The binder covers a surface of a DUF3052 domain-containing protein from a Micrococcales bacterium. This surface consists mostly of loops rich in aspartate and glutamate, with a short stretch of helix alongside.

Target sequence: MHGASSWPLRRKHVSADAGSIDPEEAQRRASALHLDAGMTVQELNWDEDADPVIRSGIEAVIGGDLVDEDFDDVVDAVVMWWRDDDGDLVDGLVDAIGPLADHGVIWLMTPKPGREGHIESEDIADAAPTAGLQQTSTISAGSFWQGTRLVAPRSKR

The starting design is a 66-residue minibinder, modelled as two helices: MRRSEARRRRIRSLRRLLPRARRYLARLLYGLRYSGKYSRDEVEYRIRRFLPRLRRKVARKLRRLA

Folding the sequences together gives this model.
Amino acid sequence: MHGASSWPLRRKHVSADAGSIDPEEAQRRASALHLDAGMTVQELNWDEDADPVIRSGIEAVIGGDLVDEDFDDVVDAVVMWWRDDDGDLVDGLVDAIGPLADHGVIWLMTPKPGREGHIESEDIADAAPTAGLQQTSTISAGSFWQGTRLVAPRSKR
Amino acid sequence: MRRSEARRRRIRSLRRLLPRARRYLARLLYGLRYSGKYSRDEVEYRIRRFLPRLRRKVARKLRRLA
């Protein structure tokens, strides 16, 4: 039997189709970010390719809307979308640090390997310390995006 | 007065795009010409991708001002 040549890999069993957000998947993705209820989380560099599932999950966890780049007060965390065509990553990270509370975190969301706009992991590893940040972990944020957790060193002033 | 403050914030946000773009392009050219970090093909690829995205960001921010 050599029927693999006619394999209909386009299956119709995707149940979250039609743009529906699965609340349990949203919760699972957002739980990996270790955010807490009541946090102010700033979303930077959003565009139409941003993952709506993890955005929805973050808002559910913190109990409020993400604030955007026009927010002019201290934030507890930043979620920053970044593609290889968004500019200099160090510059973006330095700008994100400005409103960040002491011990706050930046979740840098970048396209996964093979996706348009992918950023090599070595480029992230080089940019983080240059911006004064330490990379502590990387998680999957869905089929398109990965999240890299960046924090300031404890003694940063 | 809230509409006036929001409009000023959006104008500042739009105006920040230009200095960021200028720094990025300068770093690409420095990486090509002086440090050797980027090849010519890499610079051309990055510029080809960067400019349309910058155009979309500007268009989105302009719509917010309307």
């Amino acid at each position: 039997m050599h029927g693999a040549s006619s394999w209909p890999l386009r299956r119709k069993h995707v149940s979250a189709d039609a743009g529906s957000i699965d609340p349990e998947e949203a919760q699972r993705r957002a739980s990996a970010l270790h955010l807490d209820a009541g946090m102010t989380v700033q979303e930077l560099n959003w565009d139409e390719d941003a993952d709506p599932v993890i955005r929805s999950g973050i808002e559910a966890v913190i109990g409020g809307d993400l604030v955007d780049e026009d927010f002019d007060d201290v934030v507890d965390a930043v979620v920053m979308w970044w593609r290889d065509d968004d500019g200099d990553l160090v510059d973006g990270l330095v700008d994100a640090i400005g409103p960040l509370a002491d011990h706050g975190v930046i979740w840098l969301m970048t396209p996964k390997p093979g996706r348009e706009g992918h950023i090599e992991s070595e480029d992230i590893a080089d940019a983080a310390p240059t911006a004064g940040l330490q990379q502590t972990s990387t998680i999957s944020a869905g089929s398109f995006w990965q999240g890299t957790r960046l924090v300031a060193p404890r003694s940063k002033r | 007065m809230r509409r006036s403050e929001a409009r000023r914030r959006r104008i500042r946000s739009l105006r920040r795009l230009l200095p960021r773009a200028r720094r990025y392009l300068a770093r690409l050219l420095y990486g090509l010409r002086y440090s050797g970090k980027y090849s010519r093909d890499e610079v051309e690829y990055r510029i080809r991708r960067f400019l349309p995205r910058l155009r979309r960001k500007v268009a989105r921010k302009l719509r917010r001002l309307a």

Every structure here is a computed model, and every binding outcome is a prediction drawn from such models, not a measurement. Each trial mutates the reference, meaning the leading design at that point.

## Trial 1: positions 10, 13 and 64

Say we engineer Arg10 to His, Ser13 to Thr and Arg64 to Lys into the binder. Gain, loss, or no real change in predicted binding?

Prediction: Gain. The starting design cannot be placed reliably on the target, but this variant can. On the first helix, His10 and Thr13 hydrogen-bond to target Asp70, and Thr13 rests against target Glu69. On the second, Lys64 forms salt bridges with target Asp68 and Asp70. The mutations converge on one acidic loop and may anchor it together. All are carried forward.

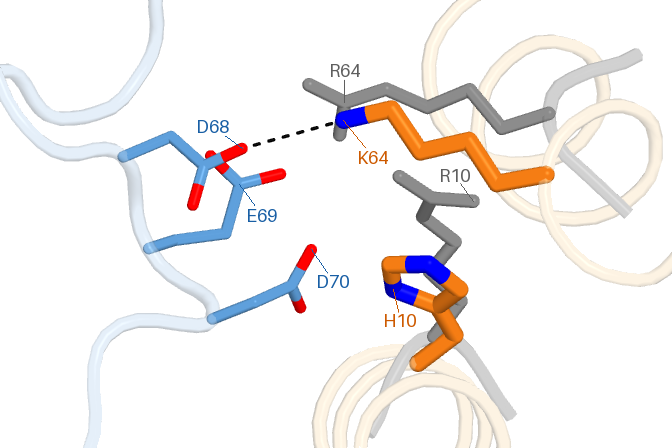
Arg64 to Lys and Arg10 to His near target Asp68, Glu69 and Asp70, with old side chains gray, new ones orange and target residues blue. The close-ups each come from a single predicted structure, whose polar contacts are dashed; the text goes by what most predictions agree on, which may be fewer bonds.

## Trial 2: positions 9, 20 and 53

Is a variant with Arg9, Arg20 and Arg53 each changed to Asn expected to bind more tightly or more loosely than the reference?

Prediction: More loosely. In the reference, Arg9 lies against target Asp72, Arg20 pairs with target Asp95, and Arg53 bridges target Asp47, Asp85 and Asp86. The variant has no dependable placement, probably because short, neutral asparagine supplies neither the reach nor the charge. The arginines stay.

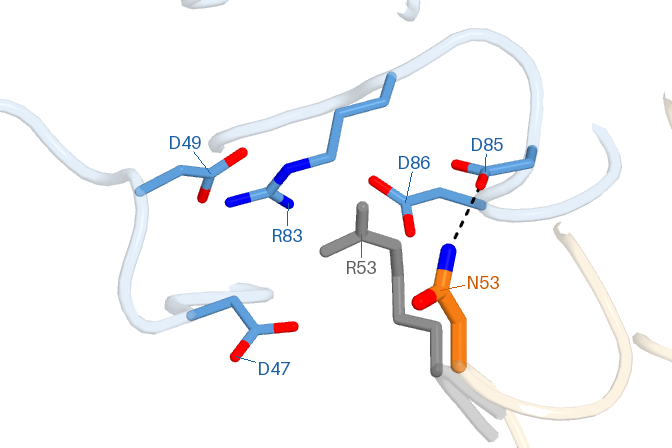
Arg53 to Asn beside target Asp47, Asp49, Arg83, Asp85 and Asp86.

## Trial 3: positions 23 and 24

True or false: with Arg23 to Glu and Tyr24 to Glu, the modelled binder holds the target less tightly than the reference does.

Prediction: True. These first-helix residues face an acidic patch: Arg23 pairs with target Asp91, while Tyr24 hydrogen-bonds to the backbone of target Asp84 and covers target Gly87. Glutamates would likely be repelled here, and the model no longer settles on a position for the binder. Neither is kept.

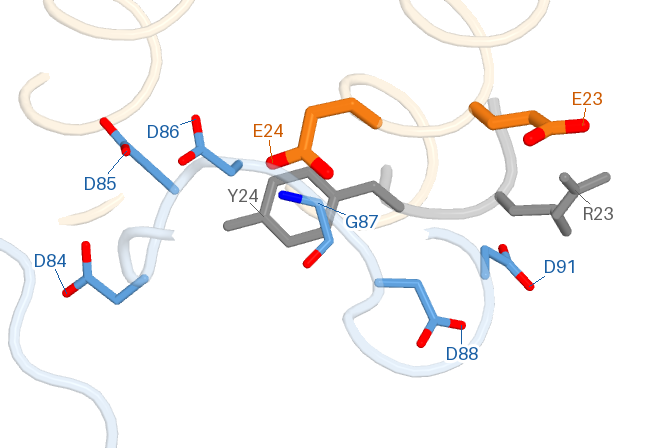
Arg23 to Glu and Tyr24 to Glu near target Asp84 through Asp88 and Asp91.

## Trial 4: positions 12 and 57

Do Arg12 to Gln and Lys57 to Glu damage the modelled interface?

Prediction: Yes, binding likely suffers, and the binder's placement becomes uncertain. In the reference, Arg12 only grazes target Asp72, whereas Lys57 on the second helix hydrogen-bonds to target Asn45 and pairs with target Asp86. Reversing that charge is the likelier cause, though it is not tested alone. The reference stands.

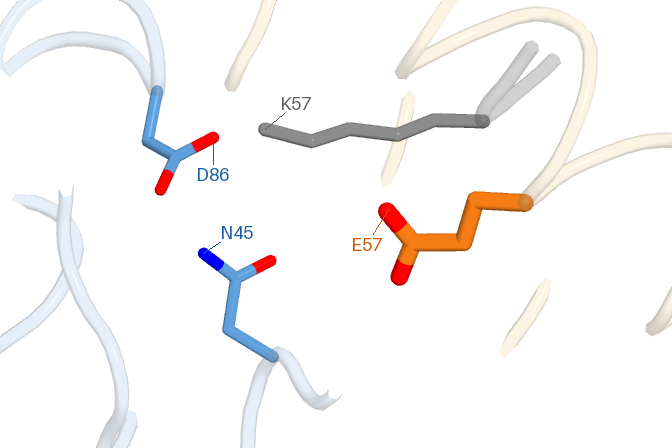
Lys57 to Glu beside target Asn45 and Asp86.

## Trial 5: position 49

Classify the predicted effect of Arg49 to Lys on binding as increased, decreased or unchanged.

Prediction: Essentially unchanged. From the second helix, Arg49 forms salt bridges with target Asp84, Asp85 and Glu116. Lysine keeps the bridge to Glu116 and still leans on Asp85, which seems sufficient in this design. Arg49 stays.

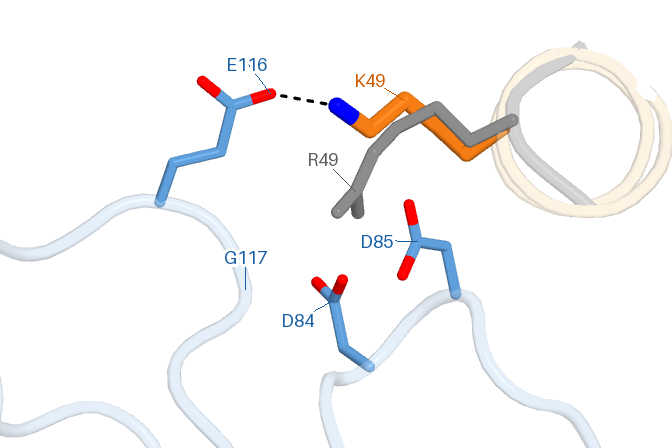
Arg49 to Lys near target Asp84, Asp85, Glu116 and Gly117.

## Trial 6: positions 23 and 53

Say we introduce Arg23 to Leu and Arg53 to Tyr. Does the model show a gain, a loss or no real change in binding?

Prediction: A large loss, with no trustworthy binding arrangement. Neither replacement is charged, so they cannot reproduce the salt bridges from Arg23 to target Asp91 or from Arg53 to target Asp47, Asp85 and Asp86. Hydrophobic bulk appears a poor substitute among carboxylates. Both mutations are dropped.

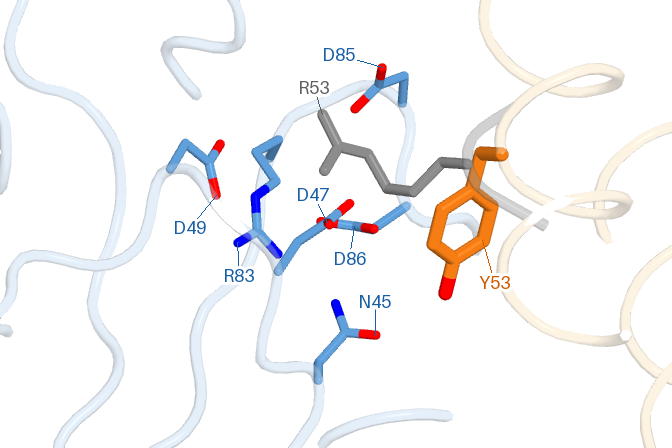
Arg53 to Tyr, with the variant laid onto the reference pose, near target Asp47, Asp49, Arg83, Asp85 and Asp86.

## Trial 7: position 54

Would you expect the Leu54 to Phe variant to bind more tightly or more loosely in the model?

Prediction: More tightly than the reference. Neither side chain makes lasting contact with the target from this second-helix position, so contacts do not explain the gain. The larger ring might steady the binder's own fold. Phe54 is carried forward.

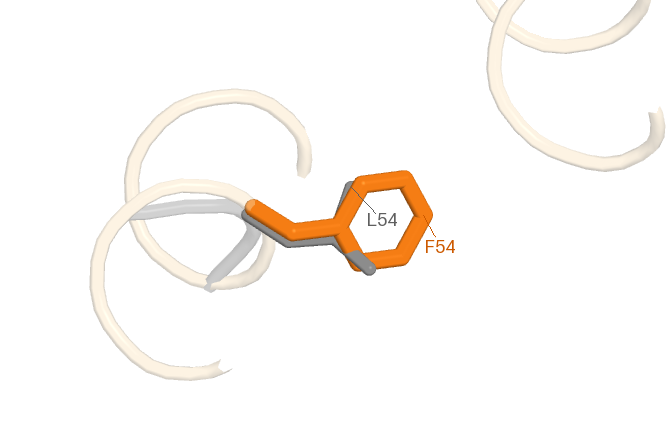
Leu54 to Phe, with no target residue close enough to be drawn.

## Trial 8: positions 57 and 64

True or false: Lys57 to His with Lys64 to Tyr is predicted to bind less tightly than the reference.

Prediction: False; it binds more tightly. His57 trades lysine's salt bridge to target Asp86 for a hydrogen bond, keeps the hydrogen bond to target Asn45, and sets its ring against that asparagine. Tyr64 gives up the bridges to target Asp68 and Asp70 and finds no stable partner. Histidine's fit is the more plausible benefit, but the mutations are not separated. Both enter the reference.

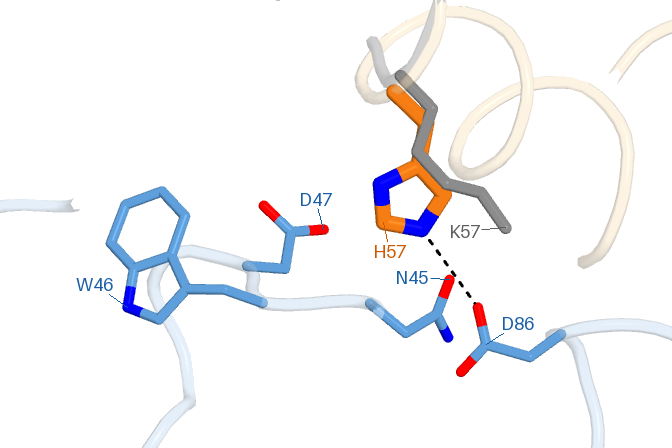
Lys57 to His beside target Asn45, Trp46, Asp47 and Asp86.

## Trial 9: position 49

Does Arg49 to Lys damage the modelled interface of the current reference?

Prediction: Yes, binding likely suffers badly. Here Arg49 bridges target Asp84 and Asp85, and with lysine the binder has no reliable placement. The same mutation is neutral in trial 5, and the contacts do not clearly explain the difference. Its effect may depend on the rest of the design. Arg49 remains.

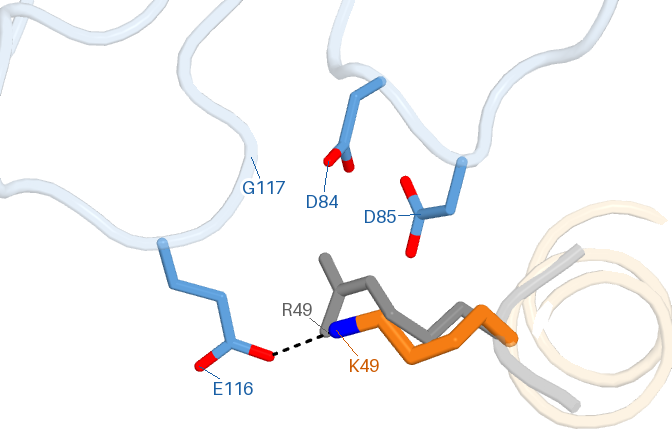
Arg49 to Lys near target Asp84, Asp85, Glu116 and Gly117.

## Trial 10: position 57

Is computed binding increased, decreased or unchanged by His57 to Asn?

Prediction: Greatly decreased. Histidine hydrogen-bonds to target Asn45 and Asp86, but asparagine only brushes Asn45. Binder Arg53 also loses its bridge to target Asp49 and its packing against target Asp85, although binder Arg46 gains a hydrogen bond to the target's Asp84 backbone. Asparagine seems too short to link the two loops as lysine and histidine do. His57 stays.

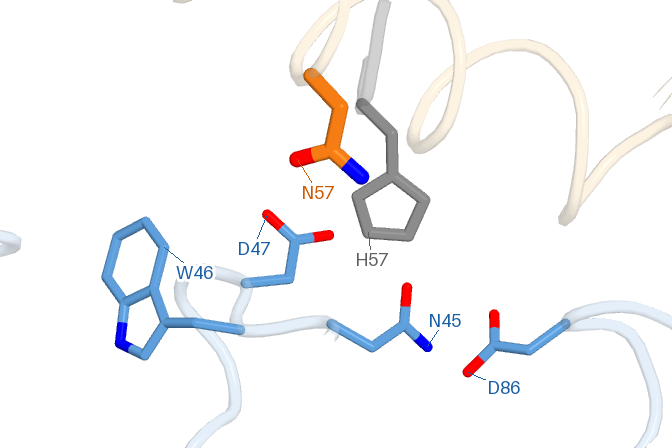
His57 to Asn beside target Asn45, Trp46, Asp47 and Asp86.

## Trial 11: position 19

Say we change Pro19 to Ala. Gain, loss, or no real change in predicted binding?

Prediction: Gain. Neither residue consistently touches the target, and binder Lys61 even stops resting on target Glu69, so contacts offer no explanation. Proline interrupts a helix's backbone hydrogen bonds, and alanine may make the first helix more regular. Ala19 is carried forward.

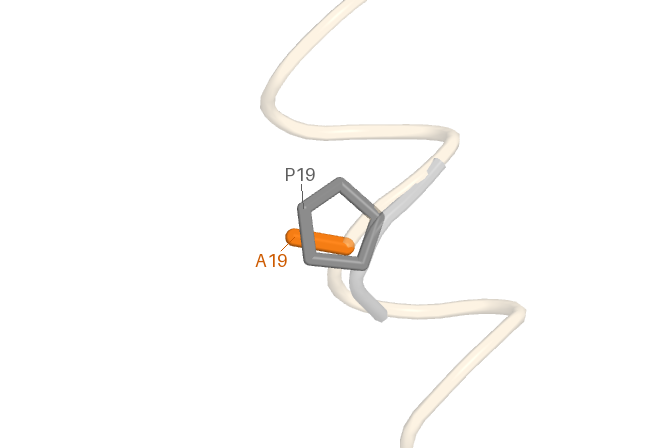
Pro19 to Ala, with no target residue close enough to be drawn.

## Trial 12: positions 12 and 49

With Arg12 to Ala and Arg49 to Lys, is the binder expected to hold on more tightly or more loosely?

Prediction: Neither; it binds about as well. Ala12 loses arginine's hydrogen bond to the target's Asp70 backbone. Lys49 keeps the bridge to target Asp84 but not those to Asp85 and Glu116. Perhaps in compensation, binder His10 settles against target Asp70 and binder Arg16 hydrogen-bonds to the target's Glu69 backbone. The reference is unchanged.

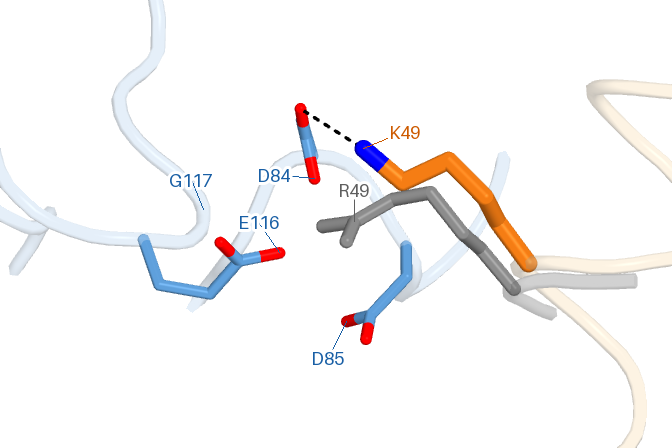
Arg49 to Lys near target Asp84, Asp85, Glu116 and Gly117.

## Trial 13: positions 12, 53 and 56

True or false: combining Arg12 to His, Arg53 to Tyr and Arg56 to His weakens predicted binding.

Prediction: True, and by a wide margin; the model cannot place the variant with confidence. In the reference, Arg12 bonds to the target's Asp70 backbone, Arg53 bridges target Asp47, Asp49 and Asp85, and Arg56 also pairs with Asp47. Tyrosine and mostly neutral histidine probably leave this acidic cluster short of partners. None is kept.

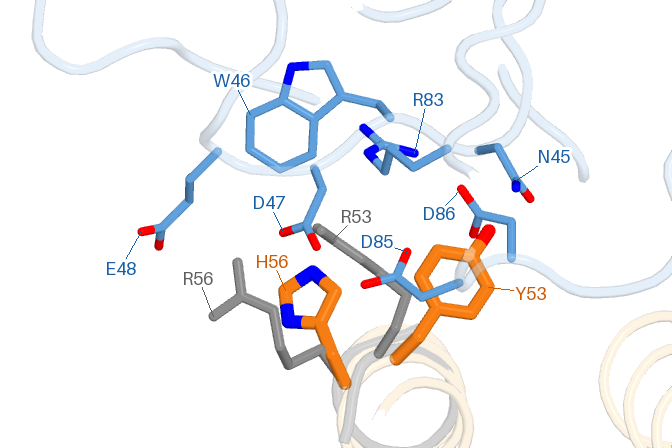
Arg53 to Tyr and Arg56 to His, with the variant laid onto the reference pose, near target Asp47, Glu48, Arg83, Asp85 and Asp86.

## Trial 14: positions 12, 24 and 57

Do Arg12 to His, Tyr24 to Arg and His57 to Phe damage the modelled interface?

Prediction: Yes, binding likely suffers severely, and no convincing pose remains. The mutations remove Arg12 from the target's Asp70 backbone, Tyr24's ring from target Gly87 and Asp88, and His57 from target Asn45 and Asp86. Phenylalanine's ring cannot replace histidine's hydrogen bond to Asp86, which may matter, though any of the changes could contribute. The reference stands.

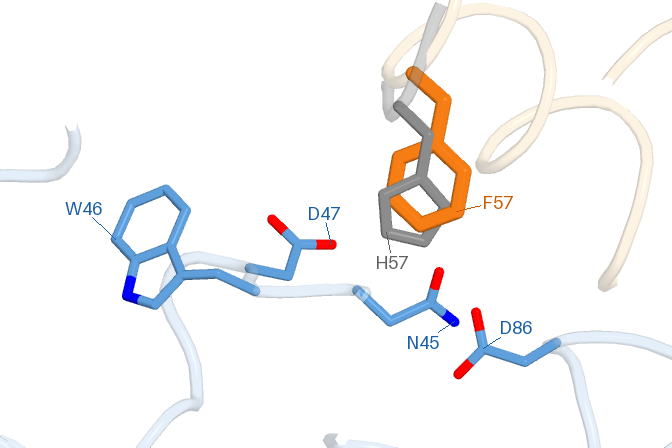
His57 to Phe, with the variant laid onto the reference pose, beside target Asn45, Trp46, Asp47 and Asp86.

## Trial 15: positions 22 and 64

Classify the predicted effect of Arg22 to Ala with Tyr64 to Lys on binding: increased, decreased or unchanged.

Prediction: Increased. Position 22 has no persistent target partner before or after. Tyr64 only skims target Lys12, whereas Lys64 restores the salt bridges to target Asp68 and Asp70. Binder Lys61 loses its bridge to Asp70, while binder His10 comes to rest against it. The restored charge plausibly helps, but Ala22 may contribute too. Both are carried forward.

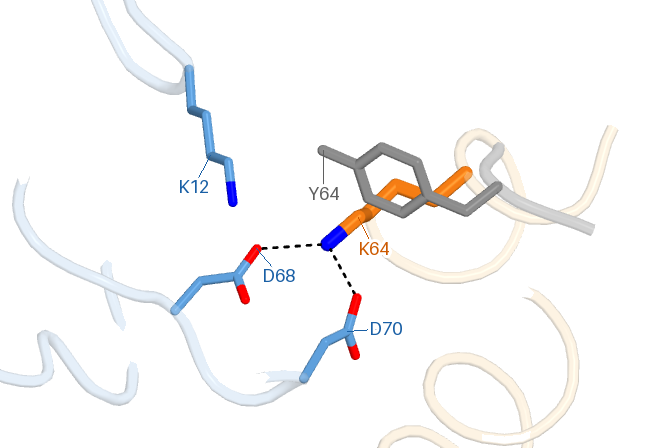
Tyr64 to Lys near target Lys12, Asp68 and Asp70.

## Trial 16: position 35

Say we change Ser35 to Thr. Gain, loss, or no real change in computed binding?

Prediction: No real change. Neither of these similar side chains engages the target from this first-helix position. Ser35 stays.

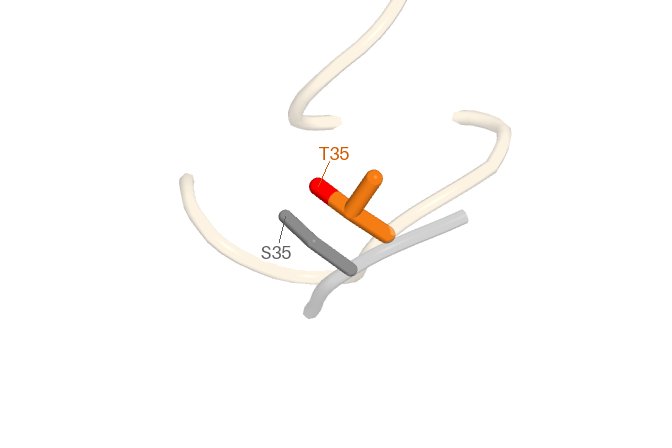
Ser35 to Thr, with no target residue close enough to be drawn.

## What this target wants from a binder

The best design overall comes from trial 15. It carries His10, Thr13, Ala19, Ala22, Phe54, His57 and Lys64, has a confidently modelled interface, and is predicted to bind far better than the start.

Final sequence: MRRSEARRRHIRTLRRLLARAARYLARLLYGLRYSGKYSRDEVEYRIRRFLPRFRRHVARKLRKLA

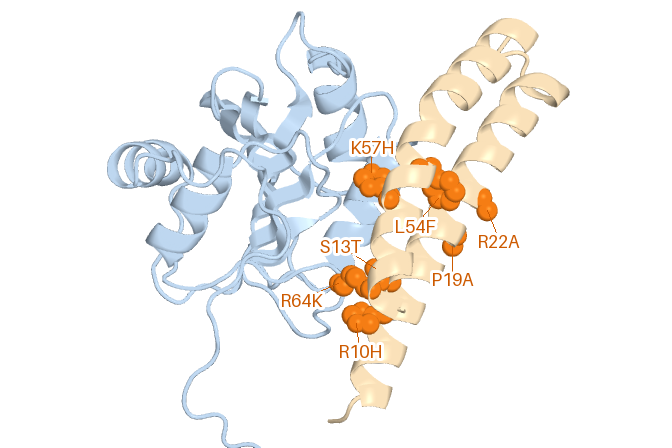
The final complex, with the target pale blue, the binder pale orange and side chains that differ from the start shown as orange spheres.

The predictions favor long, positive side chains facing the target's acidic groups. On the binder's second helix, Arg49 meets target Asp84 and Glu116, Arg53 meets Asp47, Asp49 and Asp85, Arg56 and Arg60 meet Asp47, and Lys61 and Lys64 meet the Asp68 to Asp70 loop. On the first helix, Arg9 and Arg12 pair with target Asp72, while Arg20, Arg23 and Arg27 cover target Asp95, Asp91 and Asp88 between them. Several of these are never tested alone, and Arg12 appears replaceable in at least one setting.

Between the charges, the models favor well-fitted hydrogen-bonding residues: His10 and Thr13 at target Asp70, and His57 between target Asn45 and Asp86. Binder Tyr24 and Phe50 lay their rings over target Gly87 and its neighbors. Away from the interface, Ala19 and Phe54 each improve predicted binding, perhaps by supporting the fold.

The predictions argue against glutamates facing the acidic loops, against replacing Arg53 with an uncharged residue, and against shortening position 57 or removing its hydrogen bonds. Even lysine at position 49 is unreliable, so the models favor keeping arginine there.